Interviewer: A tryptophan on one of the target's helices touches several binder side chains at once. What are we looking at?

Designer: A DUF4219 domain-containing protein from Hermanssonia centrifuga, with a 63-residue minibinder. All structures and outcomes here are computed, and none is measured.

Interviewer: The target sequence is MFSSLIKADMITTFTGSNYAEWNISFKSACRIAHCWGVVAGTTTKPTTRAAKIAAWETNNDQGLGFLGVSVAPHLALLKADYKKPNALRTLNIFKKFYAGSKLQANKPLCAQLNKLLALKQDAVNAGVMISNQYEAFALLWVTLLQYSNVITLVLQSKDITTITGKQIIDALLQEESLCTTSAVAGDTPPFLC

The starting binder, our first reference, is SNNMNYKYRGEVTVEFEDEPEPKVLAFRAESKAKAERIAQLLSGFAVFLYDNIKSVEVKIEEL

Here is the predicted structure of the unmutated complex.
């Protein structure tokens, strides 16, 4: 780990407007550190031989370290999440299911949100922990421009690190006025309809 | 609707290598500093969520 801080200094800090520069430097650091296969998901975690499992876990931790130092100045809350043993696995689960999802304006919002909650529940059942803030920002990225007023209201908090997925779901459903979630009093069901 | 004094509009756009339609988030904020902080958080989360990104653009304008 001593040399990992030196390699992390190779990575241009992501500012939101320099993706191409950040991406090149991030991939280069991962390749020099021999962790790109783990980060990209092309090297799967071995199921046998403790030395191979430990080597994979070391590469996983290295890749998470590179993400954390190069993006985390913008994302202080993810720092706690990315230090967890399964943080990169959690990110890959979100990428696989949430990145392929987009809310459609011409379909009932409740049914679409239930599909996203089912994906979350599948990850939870597999033993993956998803933080409230990570879920919240993932939900923001699947919304439509027609909900920008809702997004504005949710994000007006002085400390946006306290927003939750439930707050976003509740705000979106209030805007559409079609959900029975408030009628399912007191409990947060895995499905809203 | 809430009539808060939101003087700034922010927009974060993510384009993808293999998809024709970009993903866009838009929001308002009461100050440029807050708009910049929100845009930085949103764009940073996009990098964690998506792995086929072609570009990320941030636009902040005074209303």
């Amino acid at each position: 780990m001593f040399s990992s801080l030196i390699k992390a200094d190779m990575i241009t800090t992501f500012t939101g407007s320099n993706y191409a520069e950040w991406n090149i430097s991030f991939k280069s650091a991962c390749r020099i550190a021999h962790c790109w296969g783990v980060v990209a998901g092309t090297t799967t975690k071995p199921t046998t031989r403790a030395a191979k499992i430990a080597a994979w876990e070391t590469n996983n931790d290295q890749g998470l370290g590179f993400l954390g130092v190069s993006v985390a100045p913008h994302l202080a809350l993810l720092k706690a999440d990315y230090k967890k043993p399964n943080a990169l696995r959690t990110l890959n689960i979100f990428k696989k299911f949430y990145a392929g999802s987009k809310l459609q304006a011409n379909k009932p919002l409740c049914a679409q949100l239930n599909k996203l909650l089912a994906l979350k529940q599948d990850a939870v059942n597999a033993g993956v922990m998803i933080s409230n803030q990570y879920e919240a920002f993932a939900l923001l990225w699947v919304t439509l421009l027609q909900y920008s007023n809702v997004i504005t209201l949710v994000l007006q908090s002085k400390d946006i690190t306290t927003i939750t997925g439930k707050q976003i779901i509740d705000a979106l459903l209030q805007e559409e006025s079609l959900c029975t979630t408030s009628a399912v009093a007191g409990d947060t069901p895995p499905f809203l309809c | 609707s809430n009539n808060m004094n939101y003087k700034y509009r922010g927009e974060v756009t993510v384009e993808f290598e293999d998809e024709p339609e970009p993903k866009v988030l838009a929001f308002r904020a009461e100050s440029k500093a807050k708009a910049e902080r929100i845009a930085q958080l949103l764009s940073g989360f996009a990098v964690f969520l998506y792995d086929n990104i072609k570009s990320v653009e941030v636009k902040i304008e005074e209303l």

Take Asp51Glu, in a binder loop that grazes the target's Lys95.

Designer: Predicted binding is unchanged, so the reference stays. Glu51 keeps the charge and still only brushes Lys95.

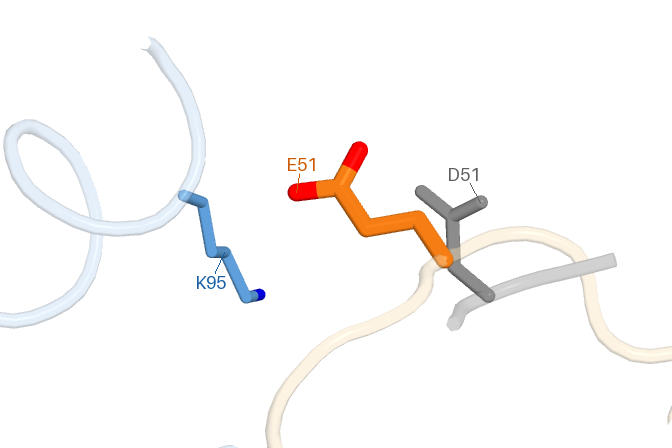
Asp51Glu beside Lys95, with the old side chain gray, the new one orange and target residues blue. Throughout, dashed lines are the polar contacts of just the one model drawn; the discussion ignores those that don't recur across predictions.

Interviewer: And Val12Trp? That first-strand valine rests on the tryptophan, the target's Trp141.

Designer: The predicted effect is strongly negative, with no reliable placement of the binder. There is probably no room for a large ring here.

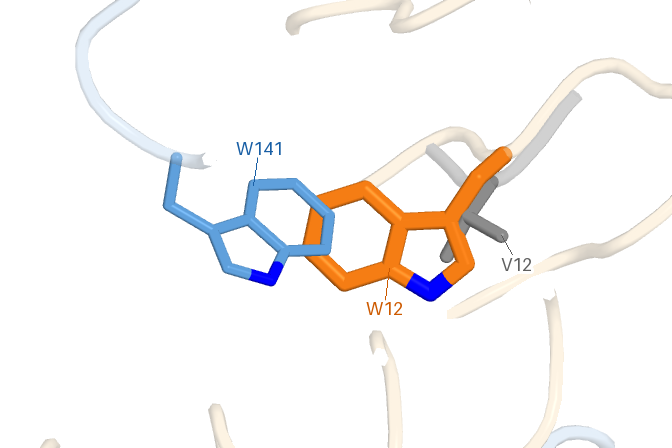
Val12Trp near Trp141, laid onto the earlier pose.

Interviewer: What about Val24Trp/Leu25Trp/Leu49Tyr? Val24 touches the target's Leu145, Leu25 its Leu140 and Trp141, and Leu49 its Ala138 and Trp141.

Designer: This mutant ranks far lower, and its pose is uncertain. Three added aromatics may overcrowd the surface around Trp141.

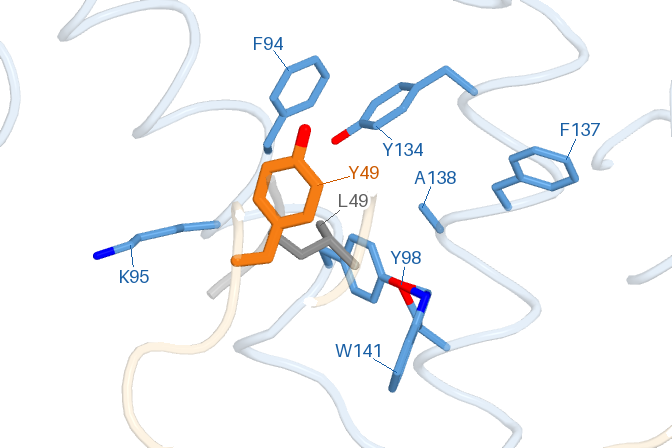
Leu49Tyr among target residues including Tyr134, Ala138 and Trp141.

Interviewer: In Val47Ile/Lys59Glu, helical Val47 meets the target's Phe14, Tyr19 and Trp22, while Lys59 has no steady partner.

Designer: It comes out level in the prediction and is not kept. Ile47 also reaches the target's Leu67, to no evident benefit, and Glu59 stays unengaged.

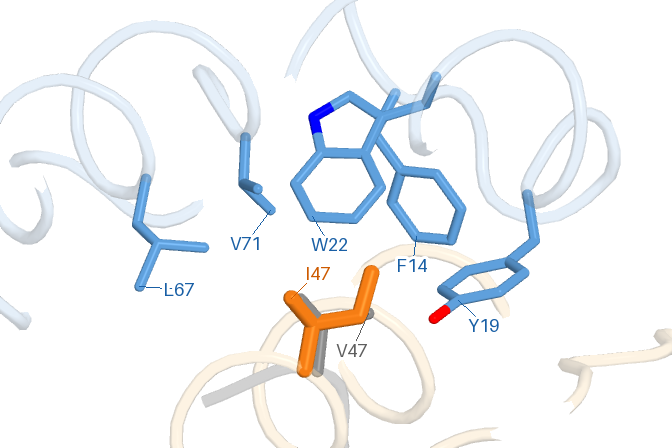
Val47Ile with Phe14, Tyr19, Trp22, Leu67 and Val71.

Interviewer: How does Gly44Tyr/Ala46Val/Ile53Val fare? Gly44 skims the target's Phe14, Val71 and Leu75, Ala46 lies on Trp141, and Ile53 on Tyr19.

Designer: Predicted binding is greatly reduced, with no dependable pose. Extra bulk at 44 or 46 could hold the binder's helix off the target.

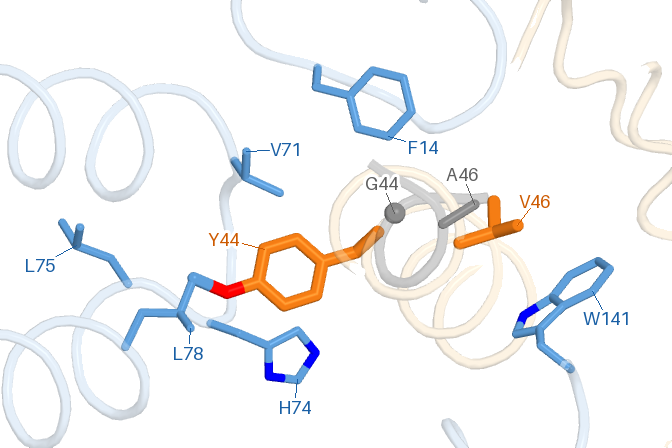
Gly44Tyr/Ala46Val near Phe14, Val71, Leu75 and Trp141.

Interviewer: Leu41Ala/Leu42Lys changes two helix residues. Leu41 contacts the target's Leu75 and Ile160; Leu42 contacts Phe137 and makes a backbone hydrogen bond to Trp141.

Designer: It is expected to be a much weaker binder, and no clear pose emerges. Trimming one leucine and charging the other likely spoils hydrophobic packing.

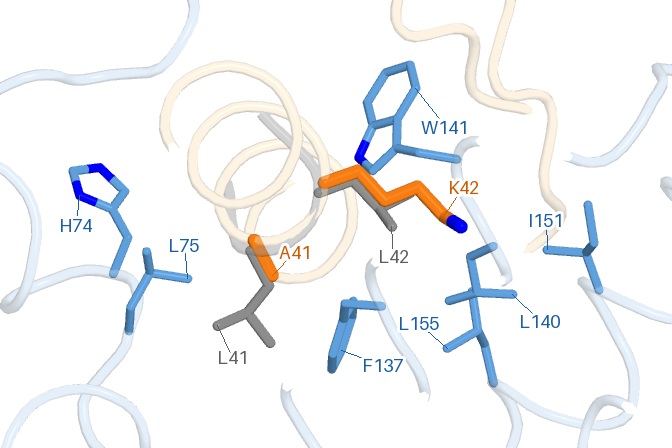
Leu41Ala/Leu42Lys near Leu75, Phe137 and Trp141, laid onto the earlier pose.

Interviewer: And Val24Glu/Ala46Arg/Phe48Gln? Val24 and Ala46 touch the target's Leu145 and Trp141, and Phe48 sits among its Leu67, Val71, Leu75 and Leu91.

Designer: That falls far behind in the prediction, without a trustworthy pose. All three edits put polar groups against nonpolar partners, where shedding water is probably costly.

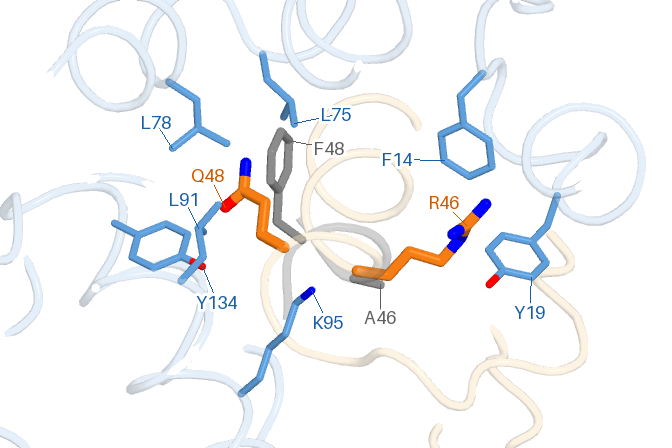
Ala46Arg/Phe48Gln near Leu75, Leu91 and Tyr134, laid onto the earlier pose.

Interviewer: What of Gln40Asn/Ile53Val/Val56Ile? Gln40 leans on the target's His74, the other two on its Tyr19.

Designer: It ranks lower. Val53 holds on to Tyr19, but Asn40 only grazes His74 and Ile56 only grazes Tyr19. Looser packing may explain it.

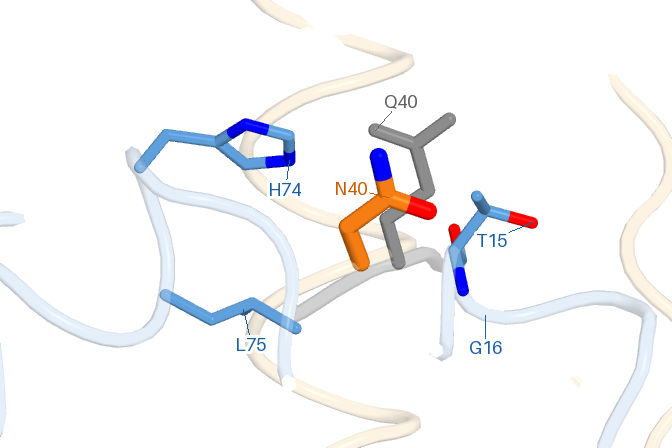
Gln40Asn with Thr15, Gly16, His74 and Leu75.

Interviewer: In Val14Pro/Glu21Asn, the binder's Val14 touches the target's Trp141, and Glu21 forms a salt bridge with Lys102.

Designer: The predicted effect is heavily negative, and the pose is unresolved. Proline can disrupt a strand, and neutral asparagine cannot form a salt bridge; either could be responsible.

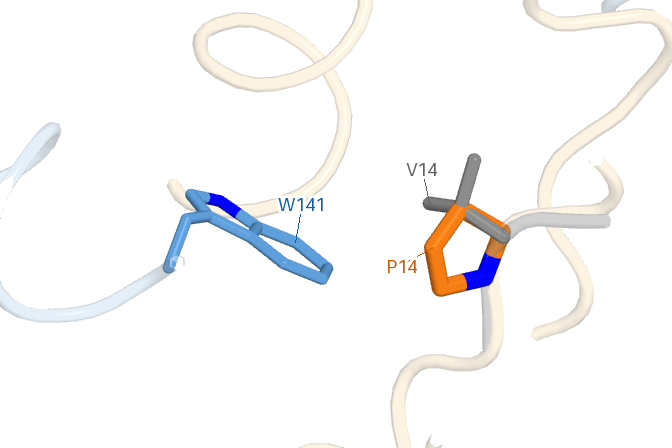
Val14Pro beside Trp141, laid onto the earlier pose.

Interviewer: How about Leu41Met/Ala46Glu, at the contacts with the target's Leu75, Ile160 and Trp141?

Designer: Predicted binding is sharply reduced, with no convincing placement. Methionine stays hydrophobic, so I suspect the glutamate crowding Trp141, though the pair doesn't prove it.

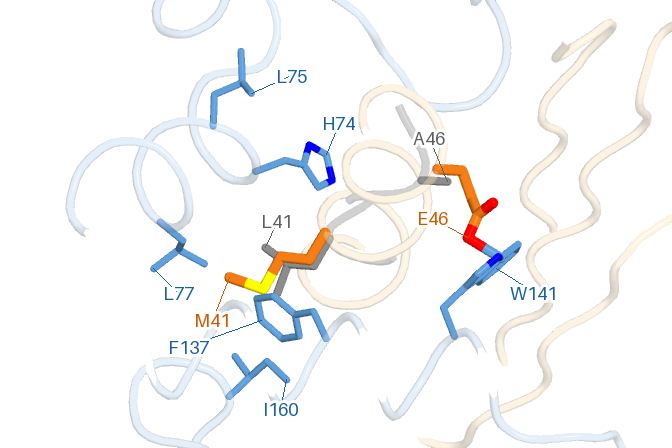
Leu41Met/Ala46Glu near Leu75, Phe137, Trp141 and Ile160.

Interviewer: Then Ala46Trp/Ile53Tyr/Val56Gln, where Ala46 faces the target's Trp141 and the others its Tyr19?

Designer: This ranks much lower and finds no firm pose. Four larger replacements for Ala46 have now fared badly, suggesting a tight space, although each comes with other edits.

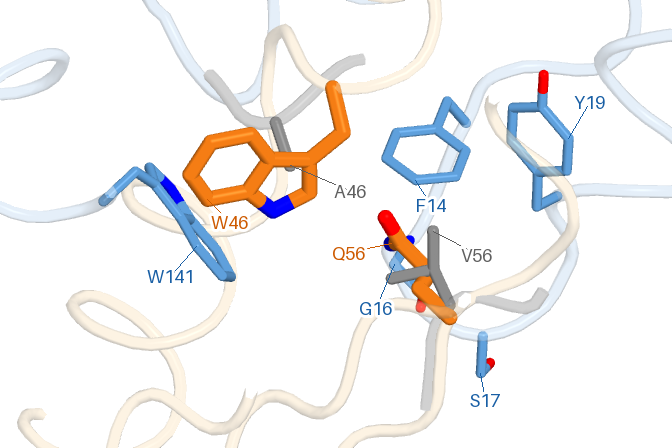
Ala46Trp/Val56Gln near Tyr19 and Trp141, laid onto the earlier pose.

Interviewer: Consider Lys23Trp/Ala26Thr/Leu41Glu. Lys23 lies against the target's Trp141, Ala26 brushes Leu145 and Ser148, and Leu41 meets Leu75 and Ile160.

Designer: It is expected to be a weaker binder, and its pose is doubtful. Charge in the hydrophobic site at 41 is one possible cause, bulk at 23 another.

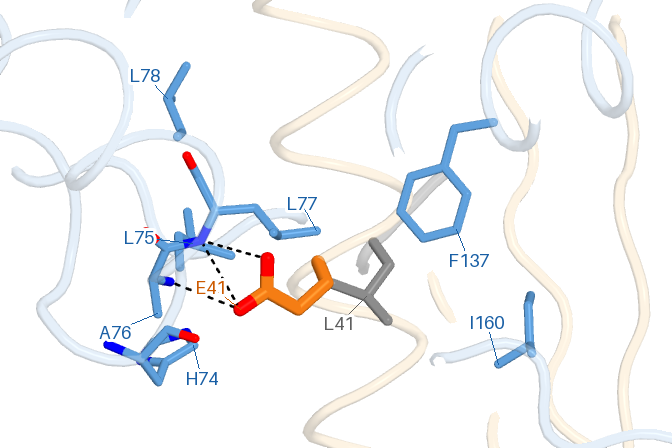
Leu41Glu near Leu75, Phe137 and Ile160.

Interviewer: What about Val14Leu/Phe48Leu? Val14 rests on the target's Trp141, and Phe48 on its Leu67, Val71, Leu75 and Leu91.

Designer: Predicted binding is improved, and this becomes the reference. Leu14 keeps Trp141. Leu48 keeps Leu67 and gains packing and a backbone hydrogen bond with Tyr134, while the binder's Val47 reaches Val71. A smaller hydrophobe at 48 may let the helix settle better, but the credit belongs to the pair.

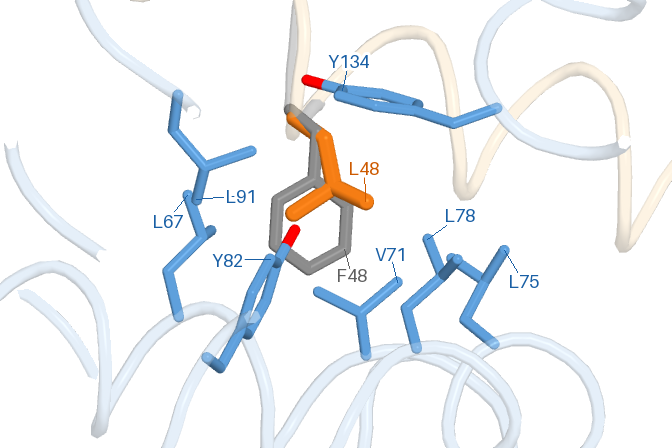
Phe48Leu among target residues including Leu67, Val71 and Tyr134.

Interviewer: From there, take Val24Ser/Leu41Glu/Phe45Met. Val24 touches the target's Leu145, Leu41 now its His74, Phe137 and Ile160, and Phe45 its Leu75, Gln133, Tyr134 and Phe137.

Designer: The mutant comes out far behind in the prediction. Ser24 loses Leu145, Glu41 loses Ile160 while hydrogen-bonding to Gln133, and Met45 still meets Tyr134 and Phe137. The binder shifts, leaving the target's Thr152 and Gln156 and bringing its own Glu30 near the target's Asp159. Lost packing and charge repulsion probably outweigh the new bond.

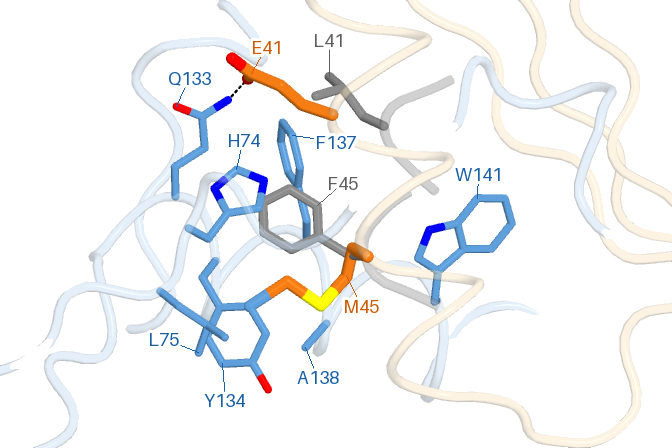
Leu41Glu/Phe45Met near His74, Gln133, Tyr134 and Phe137.

Interviewer: And Arg37Glu? That helix arginine only skims the target's His74, Ile160 and Thr161.

Designer: The predicted effect is positive, so it joins the reference. The pose shifts, and Glu37 lies against Tyr19 and Ile160. The binder's Gln40 gains Trp22 and its Leu41 gains Phe14, which its Ser43 and Val47 release. The shorter side chain may allow better seating; no new salt bridge explains the charge reversal's effect.

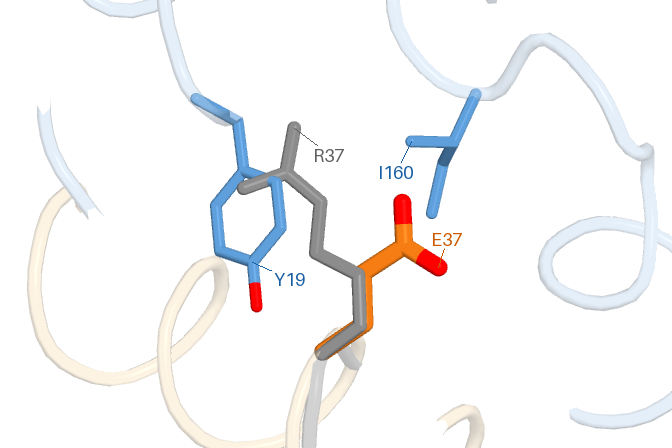
Arg37Glu with Tyr19 and Ile160, the old binder laid onto the new pose.

Interviewer: How does Leu41Glu/Val56Ile do? Leu41 now nestles among the target's Phe14, Tyr19, Phe137 and Ile160, and Val56 makes a backbone hydrogen bond to Asn60.

Designer: It ranks far lower. The binder moves, Glu41 retains only Phe137, Ile56 trades Asn60 for Tyr19, and contacts with the target's Thr152 go. A carboxylate likely suits this hydrophobic cluster poorly, as in the other Glu41 mutants.

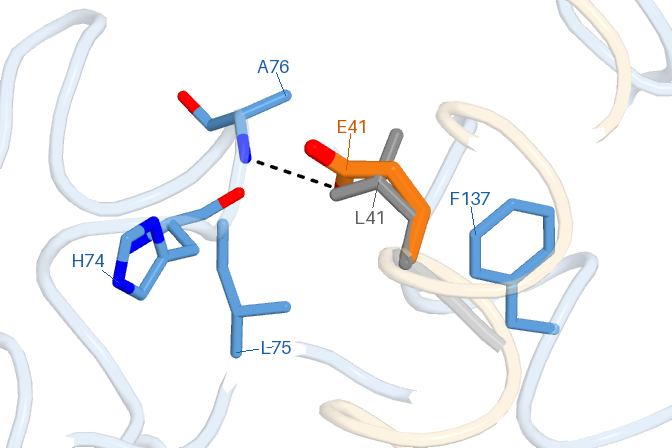
Leu41Glu near His74, Leu75 and Phe137, the old binder laid onto the new pose.

Interviewer: What about Asn3Pro/Gly44Ala/Val56Ile? Asn3 has no steady partner, Gly44 grazes the target's Phe14, Leu67 and Val71, and Val56 has that bond to Asn60.

Designer: It comes out ahead in the prediction and becomes the reference. Pro3 stays unengaged, and Ala44 lightly touches Trp22, Leu67 and Val71. Ile56 keeps the Asn60 bond and adds Leu64, and the binder's Gln40 hydrogen-bonds to Tyr19. Alanine may steady the helix while isoleucine adds packing, but neither is isolated. Ile56's presence here does point to Glu41 as the previous mutant's problem.

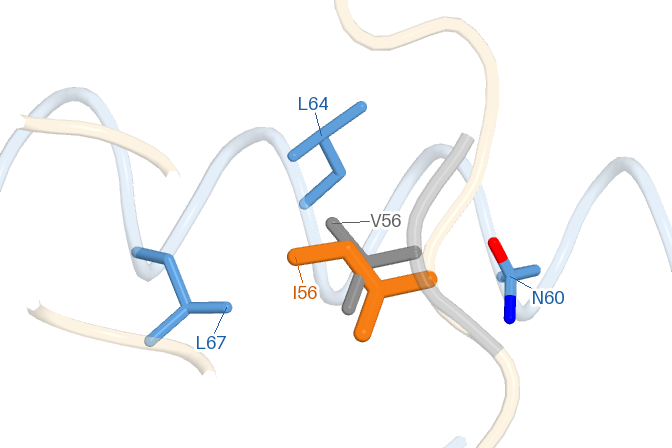
Val56Ile with Asn60, Leu64 and Leu67.

Interviewer: Which design is best overall?

Designer: That one, carrying Asn3Pro/Val14Leu/Arg37Glu/Gly44Ala/Phe48Leu/Val56Ile. It is expected to be a much stronger binder than the start, and its modelled interface is confident.

Its sequence is SNPMNYKYRGEVTLEFEDEPEPKVLAFRAESKAKAEEIAQLLSAFAVLLYDNIKSIEVKIEEL

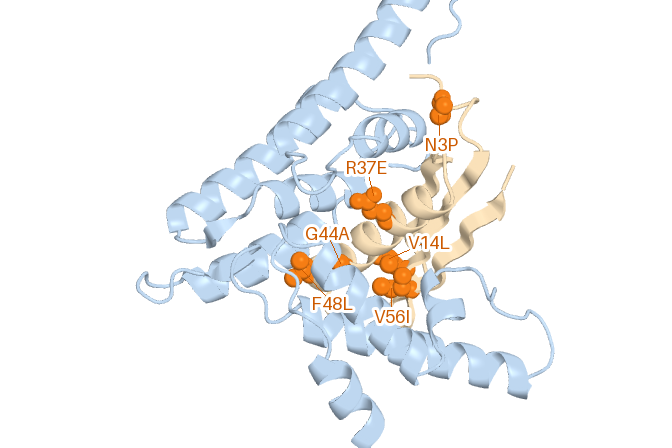
The final complex, with the target pale blue, the binder pale orange and changed side chains as orange spheres.

Interviewer: So what does this target want?

Designer: The predictions favor modest hydrophobic side chains around its Trp141: the binder's Val12, Leu14, Leu25, Leu42, Ala46 and Leu49, alongside Tyr50. Along the helix, they favor Leu41 and Phe45 against the target's Phe14 and Phe137, Val47 and Leu48 by Val71, and something small at 44. Ile56 covers the target's Leu64.

Polar residues complete the modelled interface: the binder's Glu21 pairs with the target's Lys102, and Glu37 and Gln40 meet Tyr19. Glutamate over arginine at 37 is the only gain traced to a single edit.

The predictions argue against tryptophan at 12. With less certainty, because those edits come in groups, they also disfavor enlarging Ala46, a ring at 44, proline at 14, and charge at 41 or 42.